The target is an Ig-like domain-containing protein from Streptomyces, possibly a single domain of it.

Target sequence: MFTRRLRTARTTLAAAAVLTAAALAPVAHATTPGEGSTTLLACAGTVESTYSPGLTYAPKPTAIRSRALVGCPLSLGSKVTSATFGGSSSGTLSCLTGPASGTLTFDWNDGGTSTAFITSAASLRPNGNIVTASTGTIKSGKFKGATVVTEVTLLASSLSACLTPQGLTSASGPTTVTIVGLATGHGHGHGHGHGHGHGHGHGHGDKPKHED

Starting minibinder sequence: MKIEVEQKEKDLTEEEFEKEAREYFERLKKKYPNDISPLKEKNALIIQYKEEDTDRAAVFQRQGGKTKIYDYIFR

Predicted structure:
């Protein structure tokens, strides 16, 4: 049993891989392009998902339940350092495709919670992994009004189950969460007419580095 | 901001999983004793740490007899 929050550093090696598939034109998701947008929280960890019925390469109506554990080394203005989260989503899904929608509930390590409605889409990456990106707005609780983006990766090694009669009924993989805030109350452009960017930020998260 | 990840899998017994994750954590703790936080659940260990001003996380997760290992860089 491993327990504890200890800090140490070790590069195990495993070099870096880039998460981004990149290339996409950001499809006009910007309801308010760019101004006042800031990353409030960034987390990474692991997720376990179950699929009912199991996923195959034939798309069919499917329910997803998930549970994740993440650490959050980057936070601005909050004391959050970790979370669990989980949710229920559904869509017409296969191992390769999967527009889905549903809800996520976050339990933050400071005792707060958040709930978001999300929509998601999957994409196949060159290494054979399937990454599902989910986007939504926090509807209640901590970070209310902020945009949440999660990614969940189905590892290529899990895909052999897609060819079985039962299909892929459960999987685990890497997951990330990013929360992006517009919670400063900027939302205007009407008032000032001048780029307006003032204000009070939320806190300023960058601090002197701690050098060992 | 981008979060990069590398992943690999190993076939480890439960005992080997615990040993490998513990040894990795101890190596990190020796190198960065002031910037490391572990988070443990039944089948998962996440180690947050900072390496030369870069935030990182290492994950060990066990599922179905497989051990999955993720290495994250927050850039």
């Amino acid at each position: 049993m491993f327990t504890r929050r200890l800090r140490t550093a070790r590069t195990t090696l495993a070099a870096a891989a880039v998460l981004t598939a990149a290339a996409l034109a950001p499809v006009a998701h910007a309801t308010t392009p760019g101004e006042g947008s800031t990353t409030l929280l960034a987390c990474a960890g692991t997720v376990e998902s179950t699929y009912s019925p199991g996923l195959t390469y034939a798309p069919k109506p499917t329910a997803i339940r998930s549970r994740a554990l993440v650490g959050c080394p980057l936070s601005l203005g909050s004391k959050v350092t970790s979370a669990t989260f989980g949710g229920s989503s559904s869509g017409t899904l296969s191992c390769l495709t999967g527009p889905a929608s549903g809800t996520l509930t976050f339990d933050w390590n400071d005792g707060g919670t958040s709930t978001a409605f999300i929509t998601s889409a999957a994409s196949l990456r060159p290494n054979g992994n399937i990454v599902t990106a989910s986007t939504g707005t926090i509807k209640s609780g901590k970070f209310k009004g902020a945009t949440v983006v999660t990614e969940v990766t189905l590892l290529a090694s899990s895909l052999s189950a897609c060819l079985t009669p039962q299909g892929l009924t459960s999987a685990s993989g890497p997951t990330t969460v990013t929360i992006v805030g517009l919670a400063t109350g900027h939302g205007h452009g009407h008032g000032h007419g001048h780029g307006h960017g003032h204000g009070h930020g939320h806190g300023h998260g960058d601090k002197p580095k701690h050098e060992d | 901001m981008k979060i990069e990840v590398e992943q690999k899998e190993k076939d480890l017994t439960e005992e080997e999983f615990e040993k490998e994750a513990r040894e990795y954590f101890e190596r990190l703790k020796k190198k960065y004793p002031n910037d490391i936080s572990p988070l443990k659940e039944k089948n998962a260990l996440i180690i947050q740490y900072k390496e030369e001003d870069t935030d990182r996380a290492a994950v060990f997760q066990r599922q179905g007899g497989k051990t999955k290992i993720y290495d994250y860089i927050f850039r």

All structures and outcomes here are computed by a model, and none has been tested experimentally.

The first mutant changes the starting design, which is the template until another improves on it. It swaps binder proline 38 to glutamine in the second strand, where Pro38 has no lasting contact with the target. The swap is computed to be strongly unfavorable. Gln38 finds no partner either, and the binder shifts. The contacts do not explain the penalty, though proline's rigidity may help shape this strand.

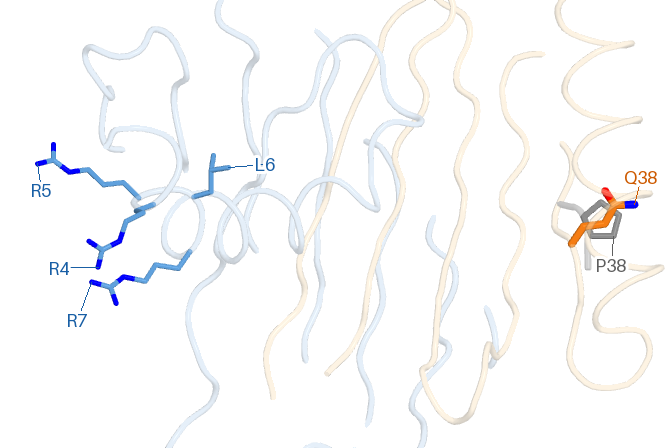
Proline 38 to glutamine near target Arg4, Arg5, Leu6 and Arg7, with the old side chain gray, the new one orange and target residues blue. In every panel, a dashed line is a polar contact in that particular model; a bond that most other predictions lack is treated as absent in the text.

In the fifth strand, binder tyrosine 72 is changed to phenylalanine. Tyr72 rests on target Ala44, Gly45 and Pro174 and hydrogen-bonds to the backbone of Gly45 and Thr175. The mutant is predicted to stabilize the complex and becomes the template. Phe72 gives up the hydrogen bonds, keeps the packing and adds target Thr176, while a shift in pose brings binder Val5 against Pro174. This patch seems to suit a plain ring, perhaps because burying a hydroxyl costs more than its bonds repay.

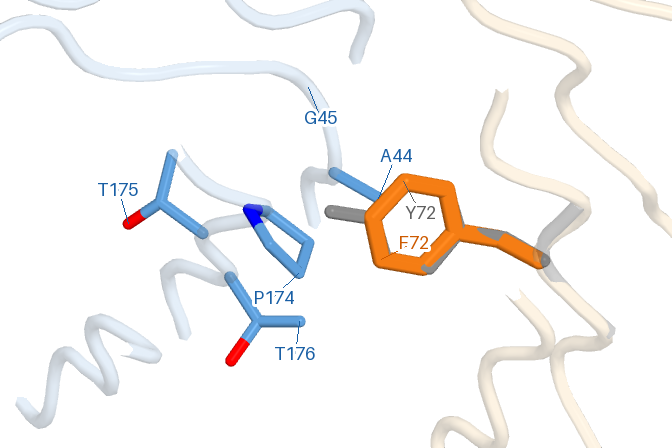
Tyrosine 72 to phenylalanine, overlaid in the new pose, with target Ala44, Gly45, Pro174, Thr175 and Thr176.

The next swap is glutamate 6 to proline, in the binder's first strand. Glu6 lies against target Thr8 and Arg10, forming a salt bridge with the latter. A large destabilization of the complex is predicted. Pro6 holds no contact, the binder moves, and its Gln61 loses hydrogen bonds to target Thr46 and Glu48. Proline lacks the amide hydrogen used in strand pairing, so it probably distorts the sheet.

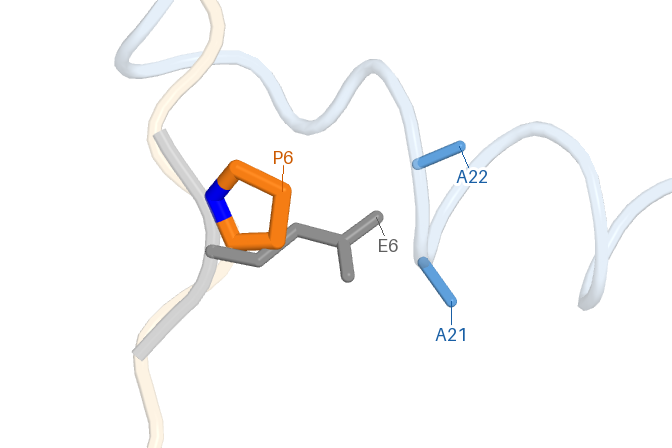
Glutamate 6 to proline, overlaid in the new pose, with target Ala21 and Ala22.

One position earlier, valine 5 is changed to isoleucine. Val5 touches target Thr11 and Pro174 and shares a backbone hydrogen bond with Thr11. This is computed to be unfavorable. Ile5 retains only Pro174, and the altered pose separates binder Gln7 from target Leu155, Glu41 from Arg67, and Val59 from Thr46. The extra carbon may be hard to accommodate.

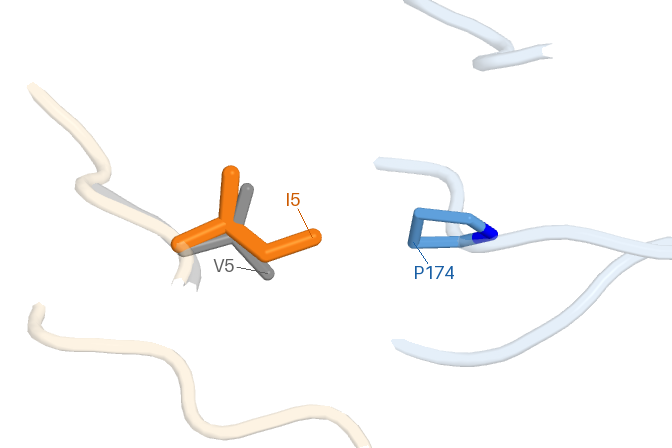
Valine 5 to isoleucine, overlaid in the new pose, with target Pro174.

Another mutant swaps glutamate 16 to phenylalanine in the binder's helix, where Glu16 makes no persistent target contact. It is predicted to destabilize the complex severely. Phe16 also lacks a partner, yet the pose changes and hydrogen bonds break between binder Glu9 and target Ser157, Gln61 and Glu48, and Gln63 and the Ser172 backbone. The effect appears indirect, and its cause is unclear.

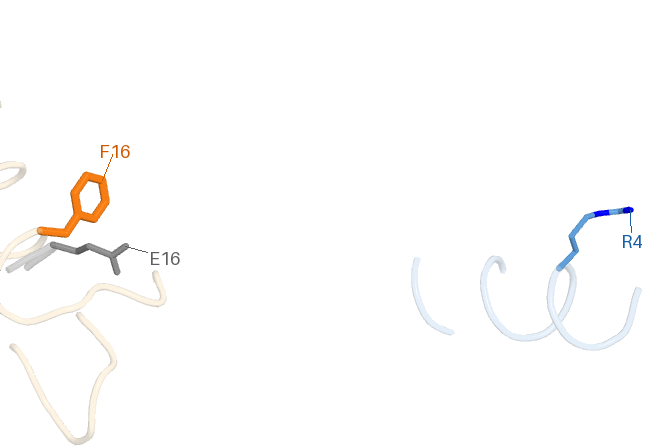
Glutamate 16 to phenylalanine, with target Arg4.

In the fourth strand, glutamine 63 is changed to phenylalanine. Gln63 hydrogen-bonds to target Ser170 and Ser172 and sits against Ala171 and Ser172. The swap is computed to be favorable and joins Phe72 in the template. Phe63 covers target Glu48, Ser170, Ala171 and Ser172, although binder Val5 leaves Pro174. A broad ring lying over these mostly small residues plausibly gains more than a flexible amide does from hydrogen bonding.

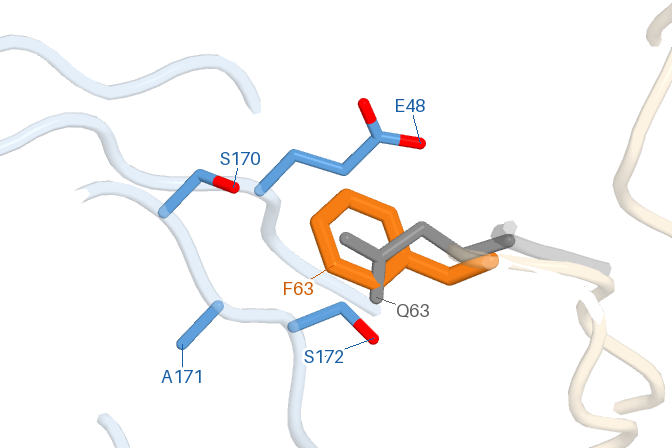
Glutamine 63 to phenylalanine, with target Glu48, Ser170, Ala171 and Ser172.

Phenylalanine 63, spanning those four residues, is then swapped to tyrosine. Predicted stability is about the same, so Phe63 stays. Tyr63 packs against target Glu48, Ala171 and Ser172 and hydrogen-bonds to Ser170. As the pose shifts, binder Val5 regains Pro174 and Glu41 loses its salt bridge to Arg67. The ring apparently matters more than the added hydroxyl.

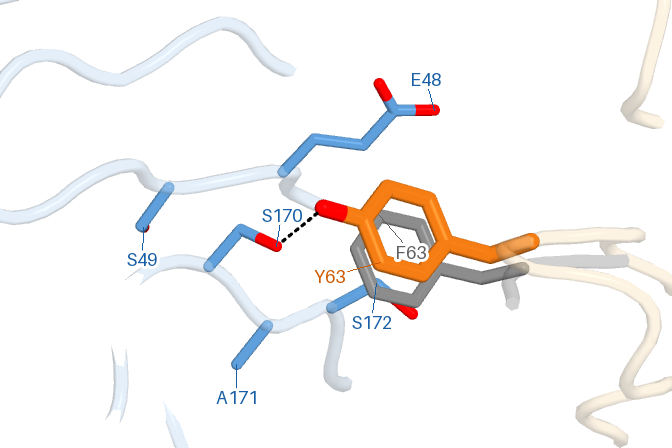
Phenylalanine 63 to tyrosine, with target Glu48, Ser49, Ser170, Ala171 and Ser172.

In a binder loop, aspartate 11 is changed to asparagine. Asp11 only grazes target Arg7. The swap is computed to be neutral and is not kept. Asn11 has no lasting contact, and the pose shifts, with binder Val5 returning to Pro174. The charge here seems to contribute little.

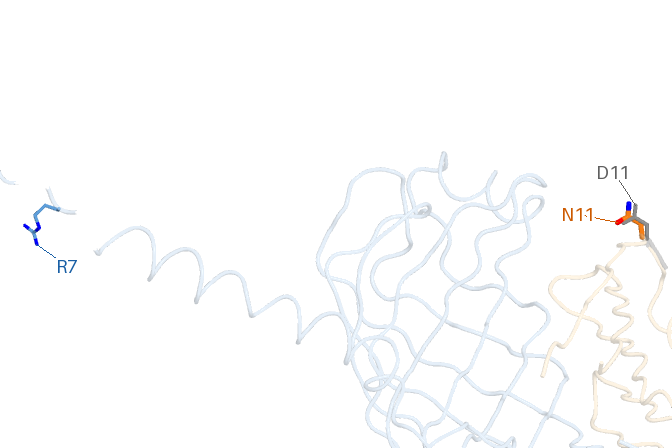
Aspartate 11 to asparagine, with target Arg7.

A double mutant combines glutamine 48 to glutamate with phenylalanine 72 to tyrosine. Binder Gln48, in the third strand, touches target Gly71 and hydrogen-bonds to the backbone of Cys72 and Thr81, while Phe72 covers Ala44, Gly45, Pro174 and Thr176. Together they are computed to be highly unfavorable. In a shifted pose, the binder's Glu48 keeps only Gly71, and Tyr72 recovers its hydrogen bonds but loses Pro174 and Thr176. Tyrosine has already fared worse here, and a carboxylate cannot donate hydrogen bonds as glutamine does, so both may contribute.

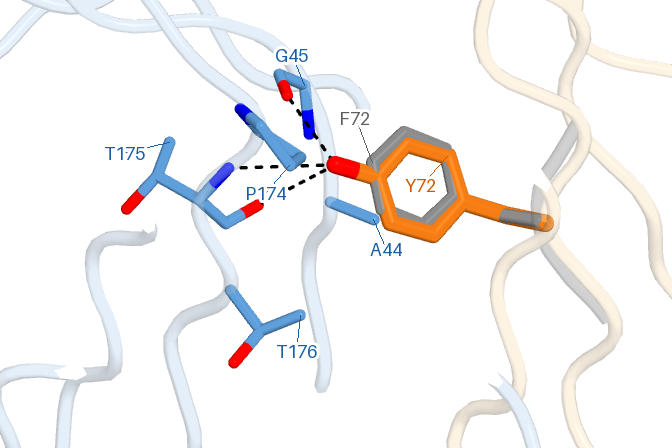
Phenylalanine 72 to tyrosine, with target Ala44, Gly45, Pro174, Thr175 and Thr176.

Back in the first strand, glutamate 4 is changed to tyrosine. Glu4 has no regular partner on the target. The mutant is predicted to leave stability essentially unchanged, and the template stands. Tyr4 likewise engages nothing, suggesting that a ring here has no surface to cover.

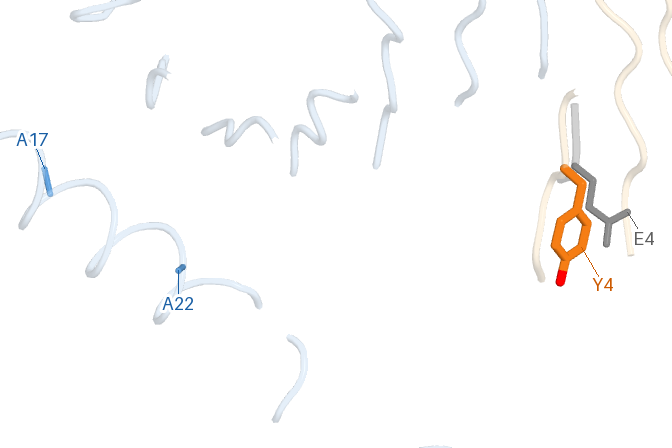
Glutamate 4 to tyrosine, with target Ala17 and Ala22.

Glutamate 6 to methionine is next paired with phenylalanine 63 to leucine. In the present template Glu6 just brushes target Arg10, and Phe63 covers Glu48 and Ser170 through Ser172. The pair is predicted to destabilize the complex. Met6 holds no contact and Leu63 reaches only Glu48. The pose moves, and binder Val5 gains Pro174, but Glu41 parts from Arg67 and Gln61 loses a hydrogen bond to Ser172. Reduced coverage at position 63 is a plausible cause, though neither swap is tested alone.

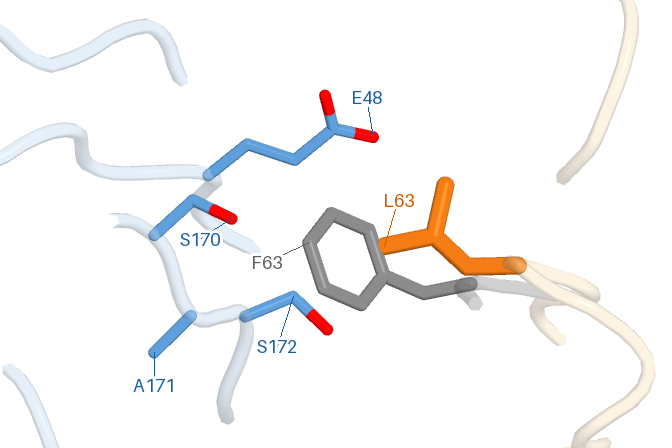
Phenylalanine 63 to leucine, with target Glu48, Ser170, Ala171 and Ser172.

A further mutant swaps glutamate 6 to aspartate, shortening the side chain that skims target Arg10. No appreciable change is computed, and Glu6 remains. Asp6 makes no steady contact, while binder Val5 meets Pro174 in a shifted pose. The Arg10 contact thus looks dispensable in this template, consistent with proline's penalty arising from the backbone.

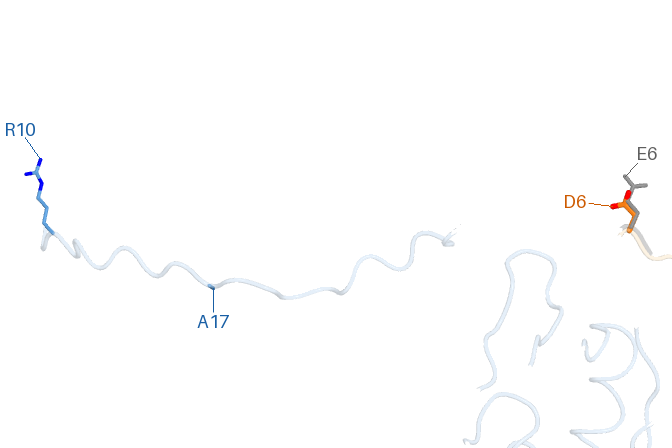
Glutamate 6 to aspartate, with target Arg10 and Ala17.

Phenylalanine 63, over target Glu48 and Ser170 through Ser172, is also changed to tryptophan. This is computed to be neither favorable nor unfavorable, leaving the template as it is. Trp63 covers the same four residues, with binder Val5 gaining Pro174 and Glu41 losing Arg67. Phenylalanine seems already large enough for the patch.

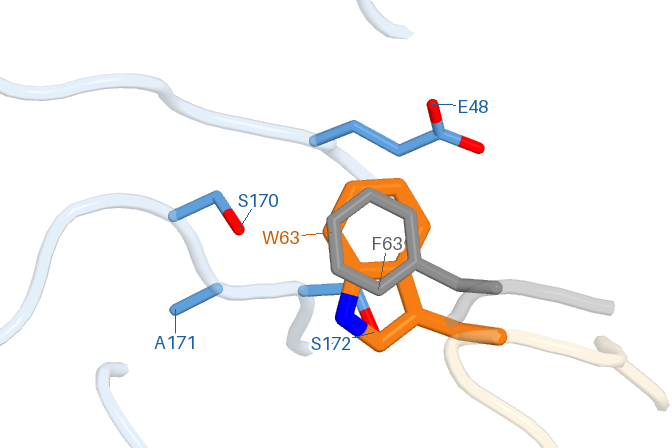
Phenylalanine 63 to tryptophan, with target Glu48, Ser170, Ala171 and Ser172.

Glutamate 9 to methionine is combined with phenylalanine 63 to valine. Binder Glu9 hydrogen-bonds to target Ser157, and Phe63 occupies its usual patch. The complex is predicted to be greatly destabilized. Met9 only skims Leu155 and Ser157, and Val63 hardly reaches Glu48 and Ser172. The binder moves, its Lys2 meeting target His29, while Val59 leaves Gly45 and Gln61 loses its bonds to Thr46 and Ser172. Either the lost Ser157 bond or the missing ring could be responsible.

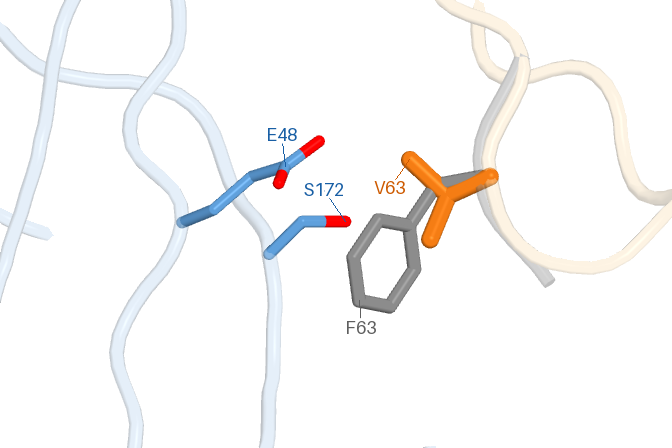
Phenylalanine 63 to valine, overlaid in the new pose, with target Glu48 and Ser172.

Another mutant carries glutamine 48 to threonine and lysine 68 to tyrosine. Binder Gln48 touches target Gly71 and bonds to the Cys72 and Thr81 backbone, and Lys68, in the fifth strand, touches Leu155 and hydrogen-bonds to Ser172. The combination is computed to be favorable and becomes the template. Thr48 sits against Gly71 and Pro73, Tyr68 lies on Leu155, and neither keeps the old hydrogen bonds. Binder Gln7 trades Leu155 for a hydrogen bond to target Asn129. Better nonpolar packing may explain the gain, but it cannot be assigned to either swap.

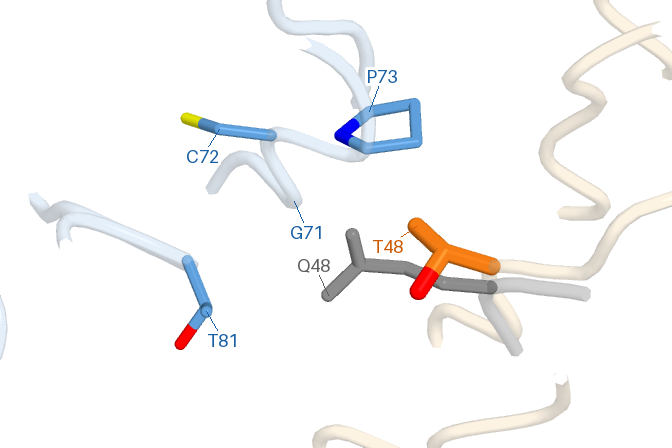
Glutamine 48 to threonine, with target Gly71, Cys72, Pro73 and Thr81.

This mutant, carrying Thr48, Phe63, Tyr68 and Phe72, is the best overall. It is computed to be far more favorable than the starting design, and its interface is predicted with confidence.

Final sequence: MKIEVEQKEKDLTEEEFEKEAREYFERLKKKYPNDISPLKEKNALIITYKEEDTDRAAVFQRFGGKTYIYDFIFR

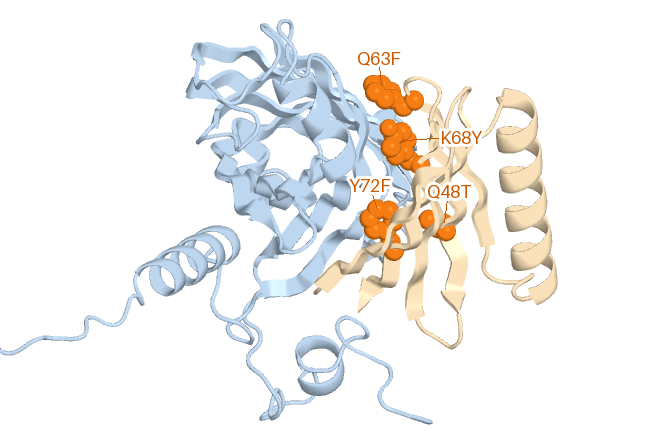
The final complex, with the target pale blue, the binder pale orange and side chains that differ from the start as orange spheres.

The predictions favor a binder that lays aromatic rings across the small residues of this target's strands. Position 72 prefers phenylalanine to tyrosine over target Ala44, Gly45, Pro174 and Thr176. Position 63 does about equally well with phenylalanine, tyrosine or tryptophan over Glu48 and Ser170 through Ser172. Threonine at 48, beside target Pro73, and tyrosine at 68, on Leu155, are favored as a pair.

Around these, binder Tyr70 covers target Gly173 and Pro174, Phe74 spans Ala42 through Ala44 along with Pro73 and Leu74, and Leu39 and Ile46 rest on Leu69, though none is tested by a swap. Polar links remain from binder Gln61 to target Thr46 and Glu48, from Glu9 to Ser157, and from Glu41 to Arg67. Gln61 loses hydrogen bonds in several of the worst mutants, whereas the Glu41 salt bridge can disappear with no net predicted cost.

The predictions argue against proline at 6, isoleucine at 5, glutamine in place of Pro38 and phenylalanine at 16, even though the last two positions make no lasting target contact. Leucine or valine at 63 and glutamate at 48 are also suspect, although each appears only alongside a second swap.